The target is the SSB domain of single-stranded DNA-binding protein from Fusobacterium nucleatum subsp. nucleatum.

Target sequence: MNLVVLNGRLTRDPELKFGQSGKAYSRFSIAVDRPFQSSSDKNSQTADFINCVAFGKTAEFIGEYFRKGRKILLNGRLQMSQYESEGKKITTYVVIADSVEFGE

Starting minibinder sequence: RRARAANASEAELKAILADYGDEVIDNQTPLDDRAEVMERVLARHGYGPREADELLEAHRDEFLAAFTDFLGIEGQARWLFREIRRRLRAAQ

Predicted starting complex, target first:
């Protein structure tokens, strides 16, 4: 089972791109509030920033209806990737958004 | 052979990139598996390993631009380009 459910806000306007055949994909990031904050450290980060990708009709919907600051509810899966840059192996994770709704 | 790669039409390159892009989008292909996708697509378009490698070199900027557009990160696009060529050379 690989399931991620997130409720948060877009940190910036989503990127919407189309392949040569017109199929869409979108890259976006959401801020998800942390459930607890240190009462003694006012400089602590209050949210987690989660990188997300959507494909096809989900990507089109996101690009059409979501902008920076808009609340989003999504479910998807965590996808790991590895590549090499400047002699270093880089491991990255992204949430693939399978379904999205407007958040409250 | 080299003449074919150097003379590949804009329409032929677009068809290759469309097939690659469609498979990546339809299957939500992770970065690690995209080099194999491009290798299969190139073979389907009649480019064996040597001819495919020559095509990639002759049209480096077009392939890199397409990969960067999909990935959004230039370092990932450069790595993907190198990985495709590494696989093609190993298959020769």
């Amino acid at each position: 089972m690989n399931l991620v459910v997130l409720n948060g806000r877009l940190t910036r306007d989503p990127e919407l791109k189309f392949g040569q055949s017109g199929k869409a994909y979108s890259r976006f990031s959401i801020a998800v509030d942390r459930p607890f904050q240190s009462s003694s450290d006012k400089n602590s980060q209050t949210a987690d920033f989660i990188n997300c990708v959507a494909f096809g009709k989900t990507a089109e919907f996101i690009g059409e209806y979501f902008r920076k600051g808009r609340k989003i509810l999504l479910n998807g899966r965590l996808q790991m990737s590895q590549y090499e840059s400047e002699g270093k192996k880089i491991t990255t994770y992204v949430v693939i958004a399978d379904s999205v709704e407007f958040g409250e | 052979r080299r003449a074919r790669a150097a003379n590949a039409s804009e329409a032929e390159l677009k068809a290759i990139l469309a097939d690659y892009g469609d498979e990546v989008i339809d299957n939500q292909t992770p970065l690690d598996d995209r080099a194999e996708v491009m290798e299969r697509v190139l073979a389907r378009h009649g480019y064996g390993p040597r001819e495919a490698d020559e095509l990639l070199e002759a049209h480096r900027d077009e392939f890199l631009a397409a990969f960067t557009d999909f990935l959004g990160i230039e370092g990932q696009a450069r790595w993907l380009f190198r990985e495709i060529r590494r696989r093609l050379r190993a298959a020769q």

All structures and binding effects here are computed rather than measured, so they may be mistaken.

With the first mutation, G75P, predicted engagement of the target wanes sharply. Gly75 sits in the binder's fourth helix and only grazes the target's Tyr83. The proline variant yields no reliable model of the complex, so there are no new contacts to inspect. Proline restricts the backbone far more than glycine does and might shift the helix, but that is a guess. The starting design remains the incumbent, the best design so far and the base for the next mutation.

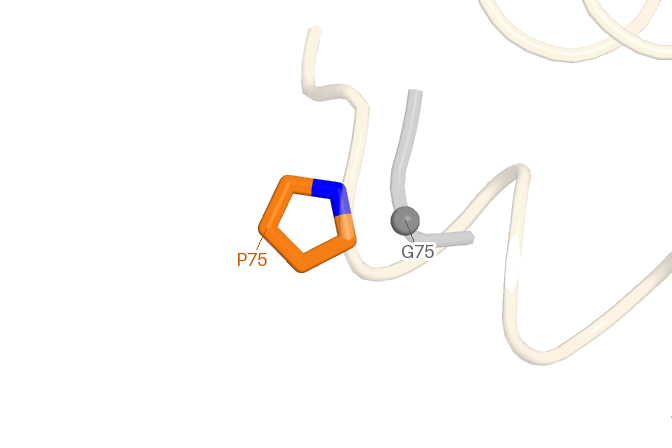
G75P up close, with the old residue in gray and the new one in orange; target residues are blue in these close-ups, though none is near enough to appear here. Each close-up shows one of several predicted models, with close polar atoms joined by dashes; the description keeps to bonds found in a majority of the models.

K14Y, in the binder's first helix, is predicted to strongly disfavor binding. Lys14 lies at the fringe of the interface, just brushing the target's Gln20, and with tyrosine there the binder cannot be placed with confidence. A flexible, charged side chain has become a bulky ring, but so faint an original contact does not explain so large a setback. Lys14 stays.

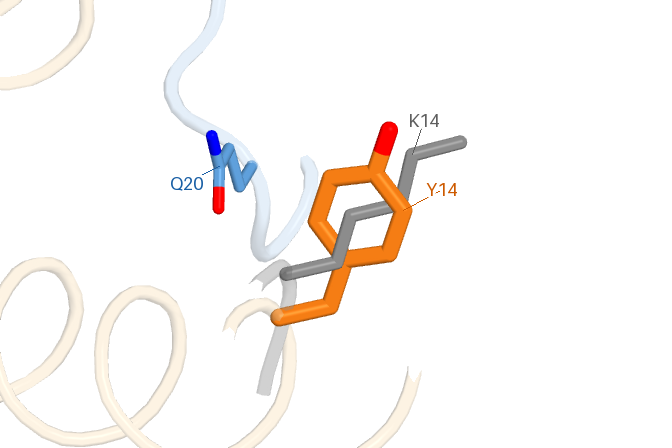
K14Y on the binder, beside the target's Gln20.

What D32Y produces is weaker predicted binding. Asp32, in the binder's second helix, sits lightly against the target strand that carries Met80, Ser81 and Gln82. The tyrosine variant has no dependable bound structure. A large ring may be hard to fit so close to that strand, though there are no contacts to confirm it, and the mutation is dropped.

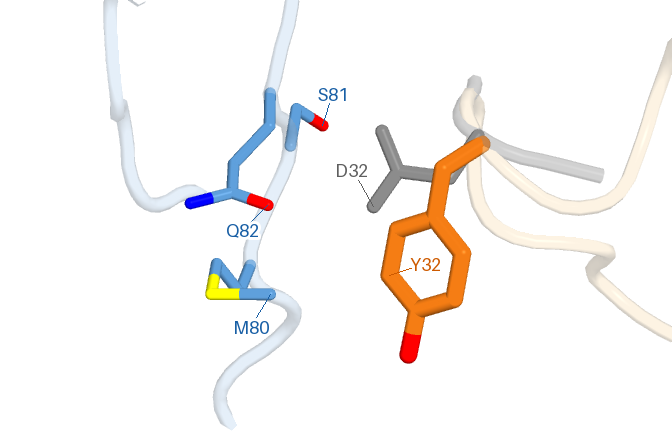
D32Y on the binder, with the target's Met80, Ser81 and Gln82.

Versus the incumbent, D22Q is expected to bind worse. Asp22, in the binder's first helix, hydrogen bonds to the target's Ser21 and rests against its Lys23. The longer glutamine keeps a bond to Ser21, lies along the target from Gly19 to Ser21, and adds hydrogen bonds to the backbone of Gln20 and Ser21. A few contacts appear elsewhere too.

However, the binder's Asp26 gives up its packing and salt bridge with the target's Lys23, bonding to Ser21 instead, and the binder's Ile25 comes away from the target's Phe55. Those losses plausibly outweigh the gains, which is a reason to look beyond the mutated residue when judging a change. Asp22 is retained.

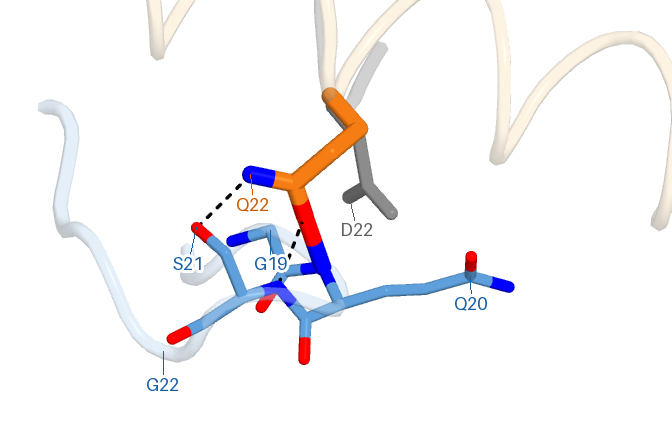
D22Q, with the old binder laid onto the new pose, near the target's Gly19, Gln20, Ser21 and Gly22.

Modelled engagement of the target by the G75F variant wanes. Where glycine in the fourth helix hardly reaches the target's Tyr83, phenylalanine presses against both Tyr83 and Ser85. Across the interface, the binder's Asp22 gains packing with the target's Ser21, but its Ile25 loses the target's Lys23 and Phe55. Making room for the ring may tilt the binder away from contacts it already has. The incumbent stands.

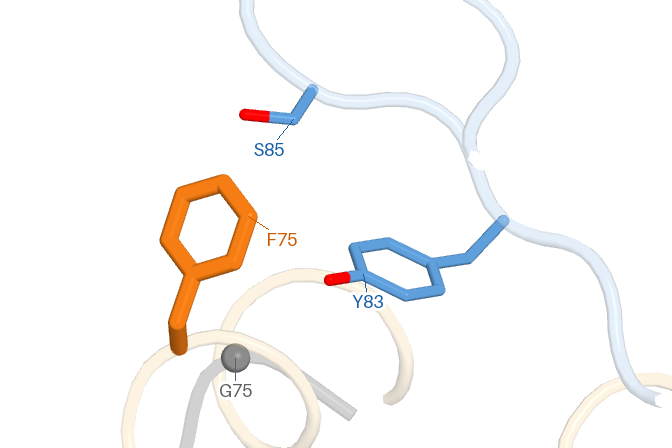
G75F on the binder, with the target's Tyr83 and Ser85.

T29P, in the loop between the binder's first two helices, favors binding in the prediction. Threonine and proline both merely skim the target's Gln79, so the contacts do not account for the gain. One reasonable inference is that proline stiffens the loop, steadying the neighboring Gln28 and Pro30, which both engage the target directly. The T29P variant becomes the incumbent.

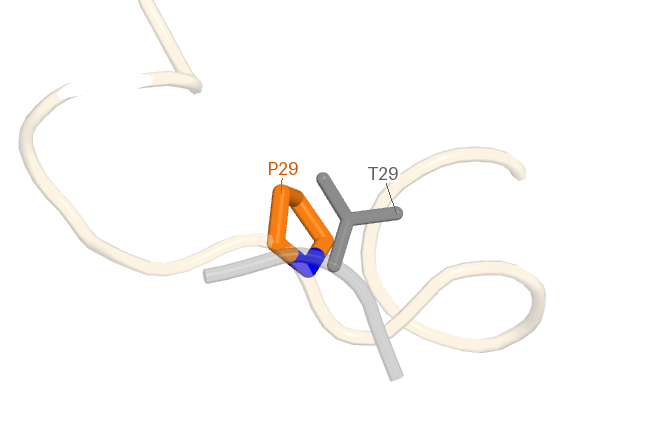
T29P on the binder, with no target residue close enough to be drawn.

What G21L produces on this new background is slightly tighter predicted binding. Gly21, in the binder's first helix, has no lasting contact with the target, whereas leucine reaches over to the target's Gly19. A glycine leaves its backbone exposed, offering a surface for a nonpolar side chain to lie on. Leucine also suits a helix better than glycine does, and either effect could supply the small gain. The incumbent now carries G21L/T29P.

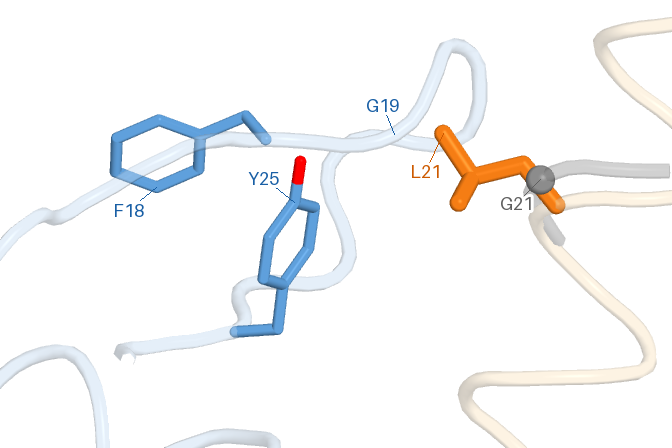
G21L on the binder, with the target's Phe18, Gly19 and Tyr25.

Against that incumbent, a second try of G75P is predicted to bind better. Glycine grazes the target's Tyr83, and proline makes only glancing contact with Tyr83 and Ser85, too little to explain the improvement. Proline may help fix the local backbone without the bulk of phenylalanine.

The same mutation fares very badly in the starting design, so any such benefit depends on context. Perhaps Leu21 and Pro29 settle the binder into a position that can accommodate it. G75P is carried forward, making the incumbent G21L/T29P/G75P.

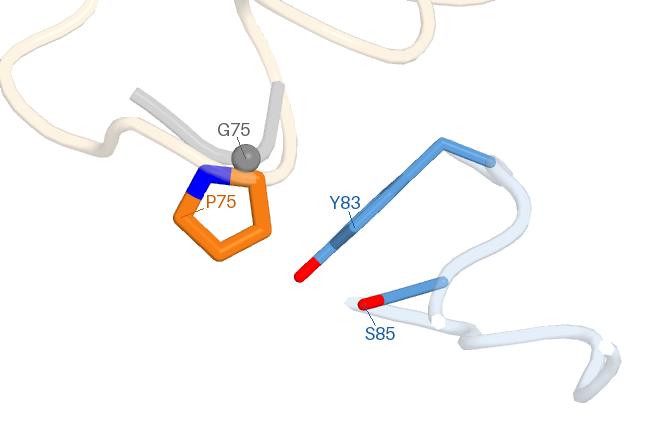
G75P on the binder, with the target's Tyr83 and Ser85.

Predicted engagement by the Q28N variant falls steeply. Gln28, in the binder's loop, does three jobs on the target: it lies against Phe55, hydrogen bonds to Arg77 and makes a backbone hydrogen bond to Gln79. Asparagine offers the same amide on a side chain one carbon shorter. It keeps the Phe55 and Gln79 contacts but loses Arg77, apparently for lack of reach.

The binder's first helix suffers as well, with Leu21, Asp22 and Ile25 losing contacts to the target's Gly19, Ser21 and Phe55, respectively. New hydrogen bonds from the binder's Phe70 and Trp79 do not appear to compensate, and Gln28 stays.

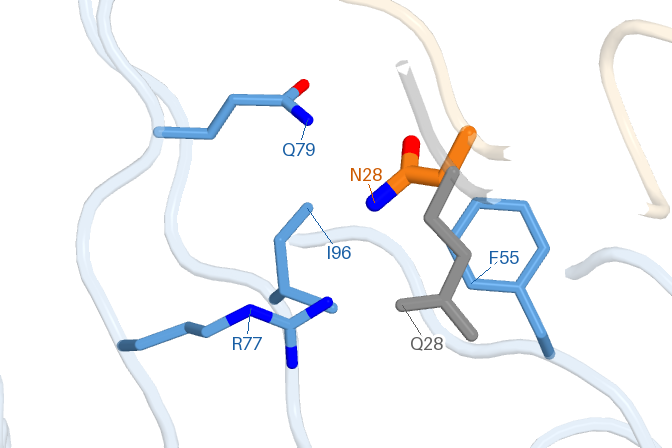
Q28N on the binder, with the target's Phe55, Arg77, Gln79 and Ile96.

Q28L, at the same loop position, disfavors binding in the model. Leucine also preserves the contacts with the target's Phe55 and Gln79, but its side chain cannot hydrogen bond to Arg77. The first helix again sheds contacts, here with the target's Gly19, Ser21 and Lys23, and the binder's Arg34 ends up near the like-charged Arg27 of the target. Together, the two substitutions suggest that this site wants both glutamine's length and its polar tip. The incumbent is unchanged.

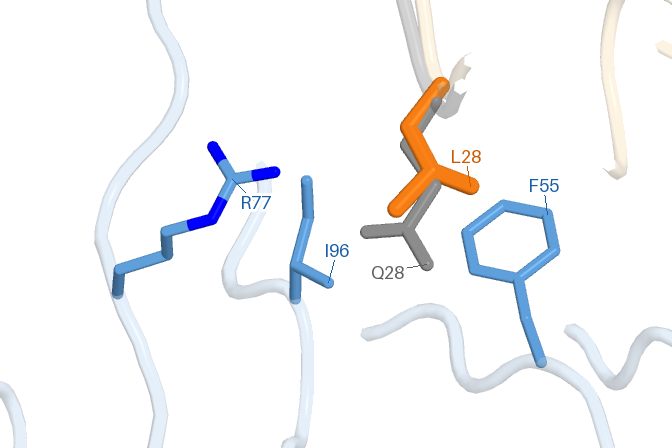
Q28L on the binder, with the target's Phe55, Arg77 and Ile96.

What R78E produces is essentially unaltered predicted binding. Neither arginine nor glutamate at this position in the fourth helix keeps up any contact with the target, which probably explains why reversing the charge matters so little. The binder's Asp22 loses a hydrogen bond to the backbone of the target's Ser21, at no evident cost. With no clear gain, the mutation is not adopted.

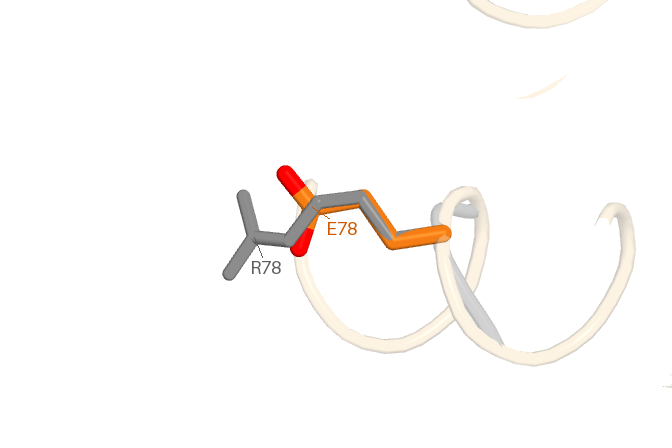
R78E on the binder, with no target residue near enough to show.

Compared with the incumbent, L71D is computed to bind worse. Leu71, in the binder's third helix, only brushes the target's Arg27. An aspartate might be expected to pair with that arginine, yet it forms no stable target contact at all.

Next door, the binder's Phe70 loses its packing against the target's Tyr25 and its backbone hydrogen bond to Arg27, while the binder's Asp69 comes close to the target's similarly negative Glu15. The binder's Ala18 and Thr68 do gain backbone hydrogen bonds. Leucine may be supporting this part of the binder's fold in a way that a small, charged residue cannot, and it is kept.

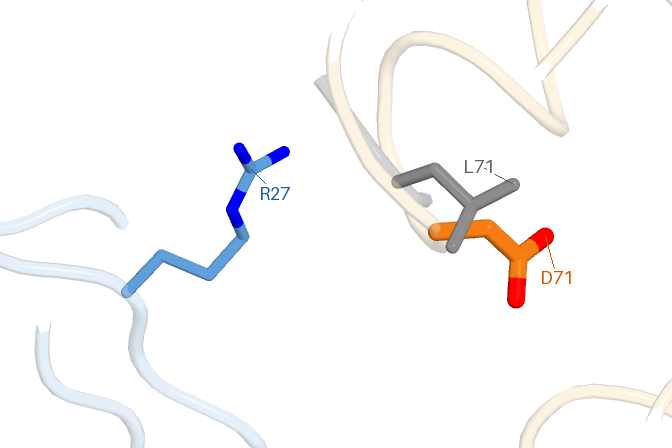
L71D on the binder, with the target's Arg27.

Engagement of the target by the D32S variant is predicted to weaken. In the incumbent, Asp32 of the second helix hydrogen bonds to the backbone of the target's Gln82, a firmer contact than it has in the starting design. The shorter serine merely skims Ser81 and Gln82, and the binder's Asp22 also loses its bond to the backbone of the target's Ser21. Since tyrosine and serine both do worse here, aspartate seems to have a suitable length and polarity for this strand. It remains in place.

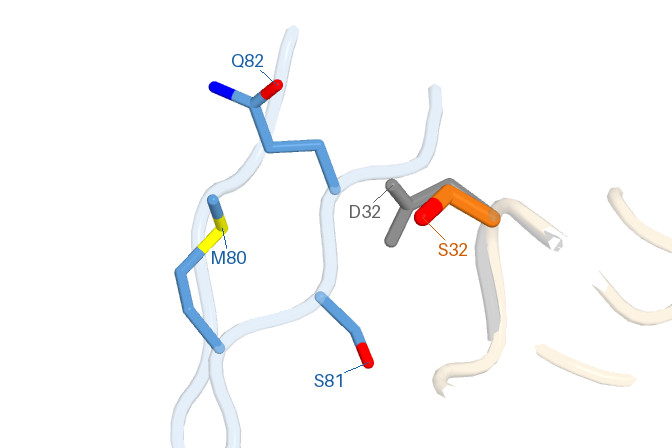
D32S on the binder, with the target's Met80, Ser81 and Gln82.

F70I, in the binder's third helix, has a roughly neutral influence on predicted binding. Phe70 rests against the target's Tyr25 and makes a backbone hydrogen bond to Arg27. Isoleucine gives up the ring packing, but its backbone bonds to both residues.

Other contacts are reshuffled. The binder gains a salt bridge from Arg82 to the target's Glu84 and packing from Ile25 to the target's Ala24. Meanwhile, its Asp26 stops packing against the target's Lys23, and its Asp69 loses a backbone bond to the target's Arg27 and approaches Glu15. The changes appear to cancel, and the incumbent keeps Phe70.

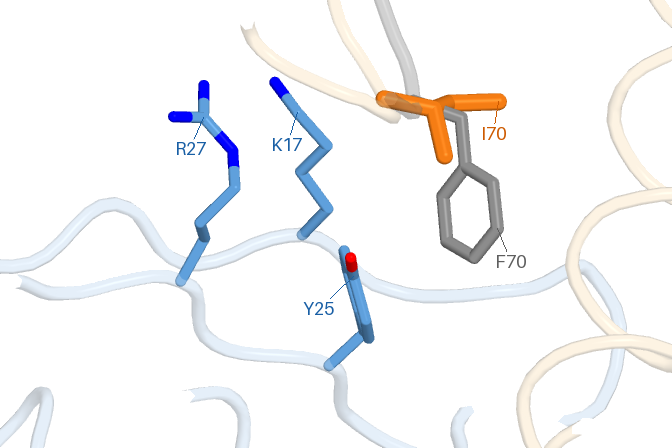
F70I on the binder, with the target's Lys17, Tyr25 and Arg27.

The best design overall is G21L/T29P/G75P. It is predicted to bind far better than the starting minibinder, with moderate confidence in the modelled interface.

Final sequence: RRARAANASEAELKAILADYLDEVIDNQPPLDDRAEVMERVLARHGYGPREADELLEAHRDEFLAAFTDFLGIEPQARWLFREIRRRLRAAQ

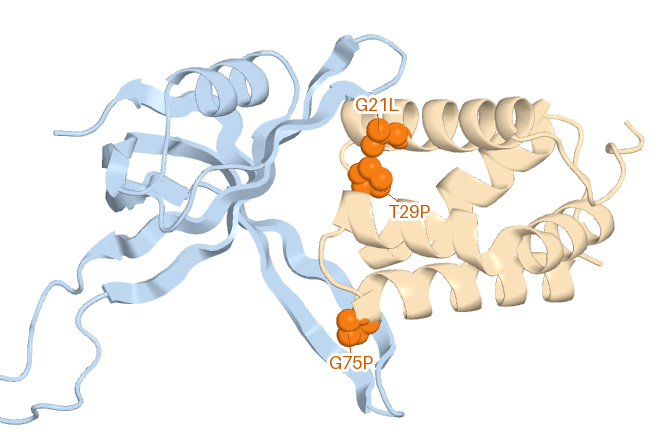
The whole final complex, with the target in pale blue, the binder in pale orange and the side chains of G21L/T29P/G75P as orange spheres.

The predictions favor a binder that covers the aromatic residues on this target's strands. The binder's Leu21 and Ile25 supply nonpolar side chains that between them meet the target's Gly19, Tyr25 and Phe55, while its Leu31, Gln76 and Trp79 gather around the target's Tyr83. Binder position 70, beside the target's Tyr25 and Arg27, accepts either phenylalanine or isoleucine.

Around that packing, they favor polar side chains with a particular reach. Glutamine at binder position 28 spans the target's Phe55 and Arg77. Aspartates at positions 22 and 32 hydrogen bond to the target's Ser21 loop and Gln82 backbone, and those at 26 and 69 form salt bridges with its Lys23 and Lys17. Residues with little direct contact matter too: the models prefer lysine at binder position 14, leucine at 71, proline at 29 and, once Leu21 and Pro29 are present, proline at 75.

The predictions argue against the aromatic replacements tried at binder positions 14, 32 and 75, against lengthening Asp22 or shortening Asp32, against a shorter or nonpolar residue at 28, and against aspartate at 71. They also urge caution over any new contact that comes at the expense of the binder's Ile25 resting on the target's Phe55.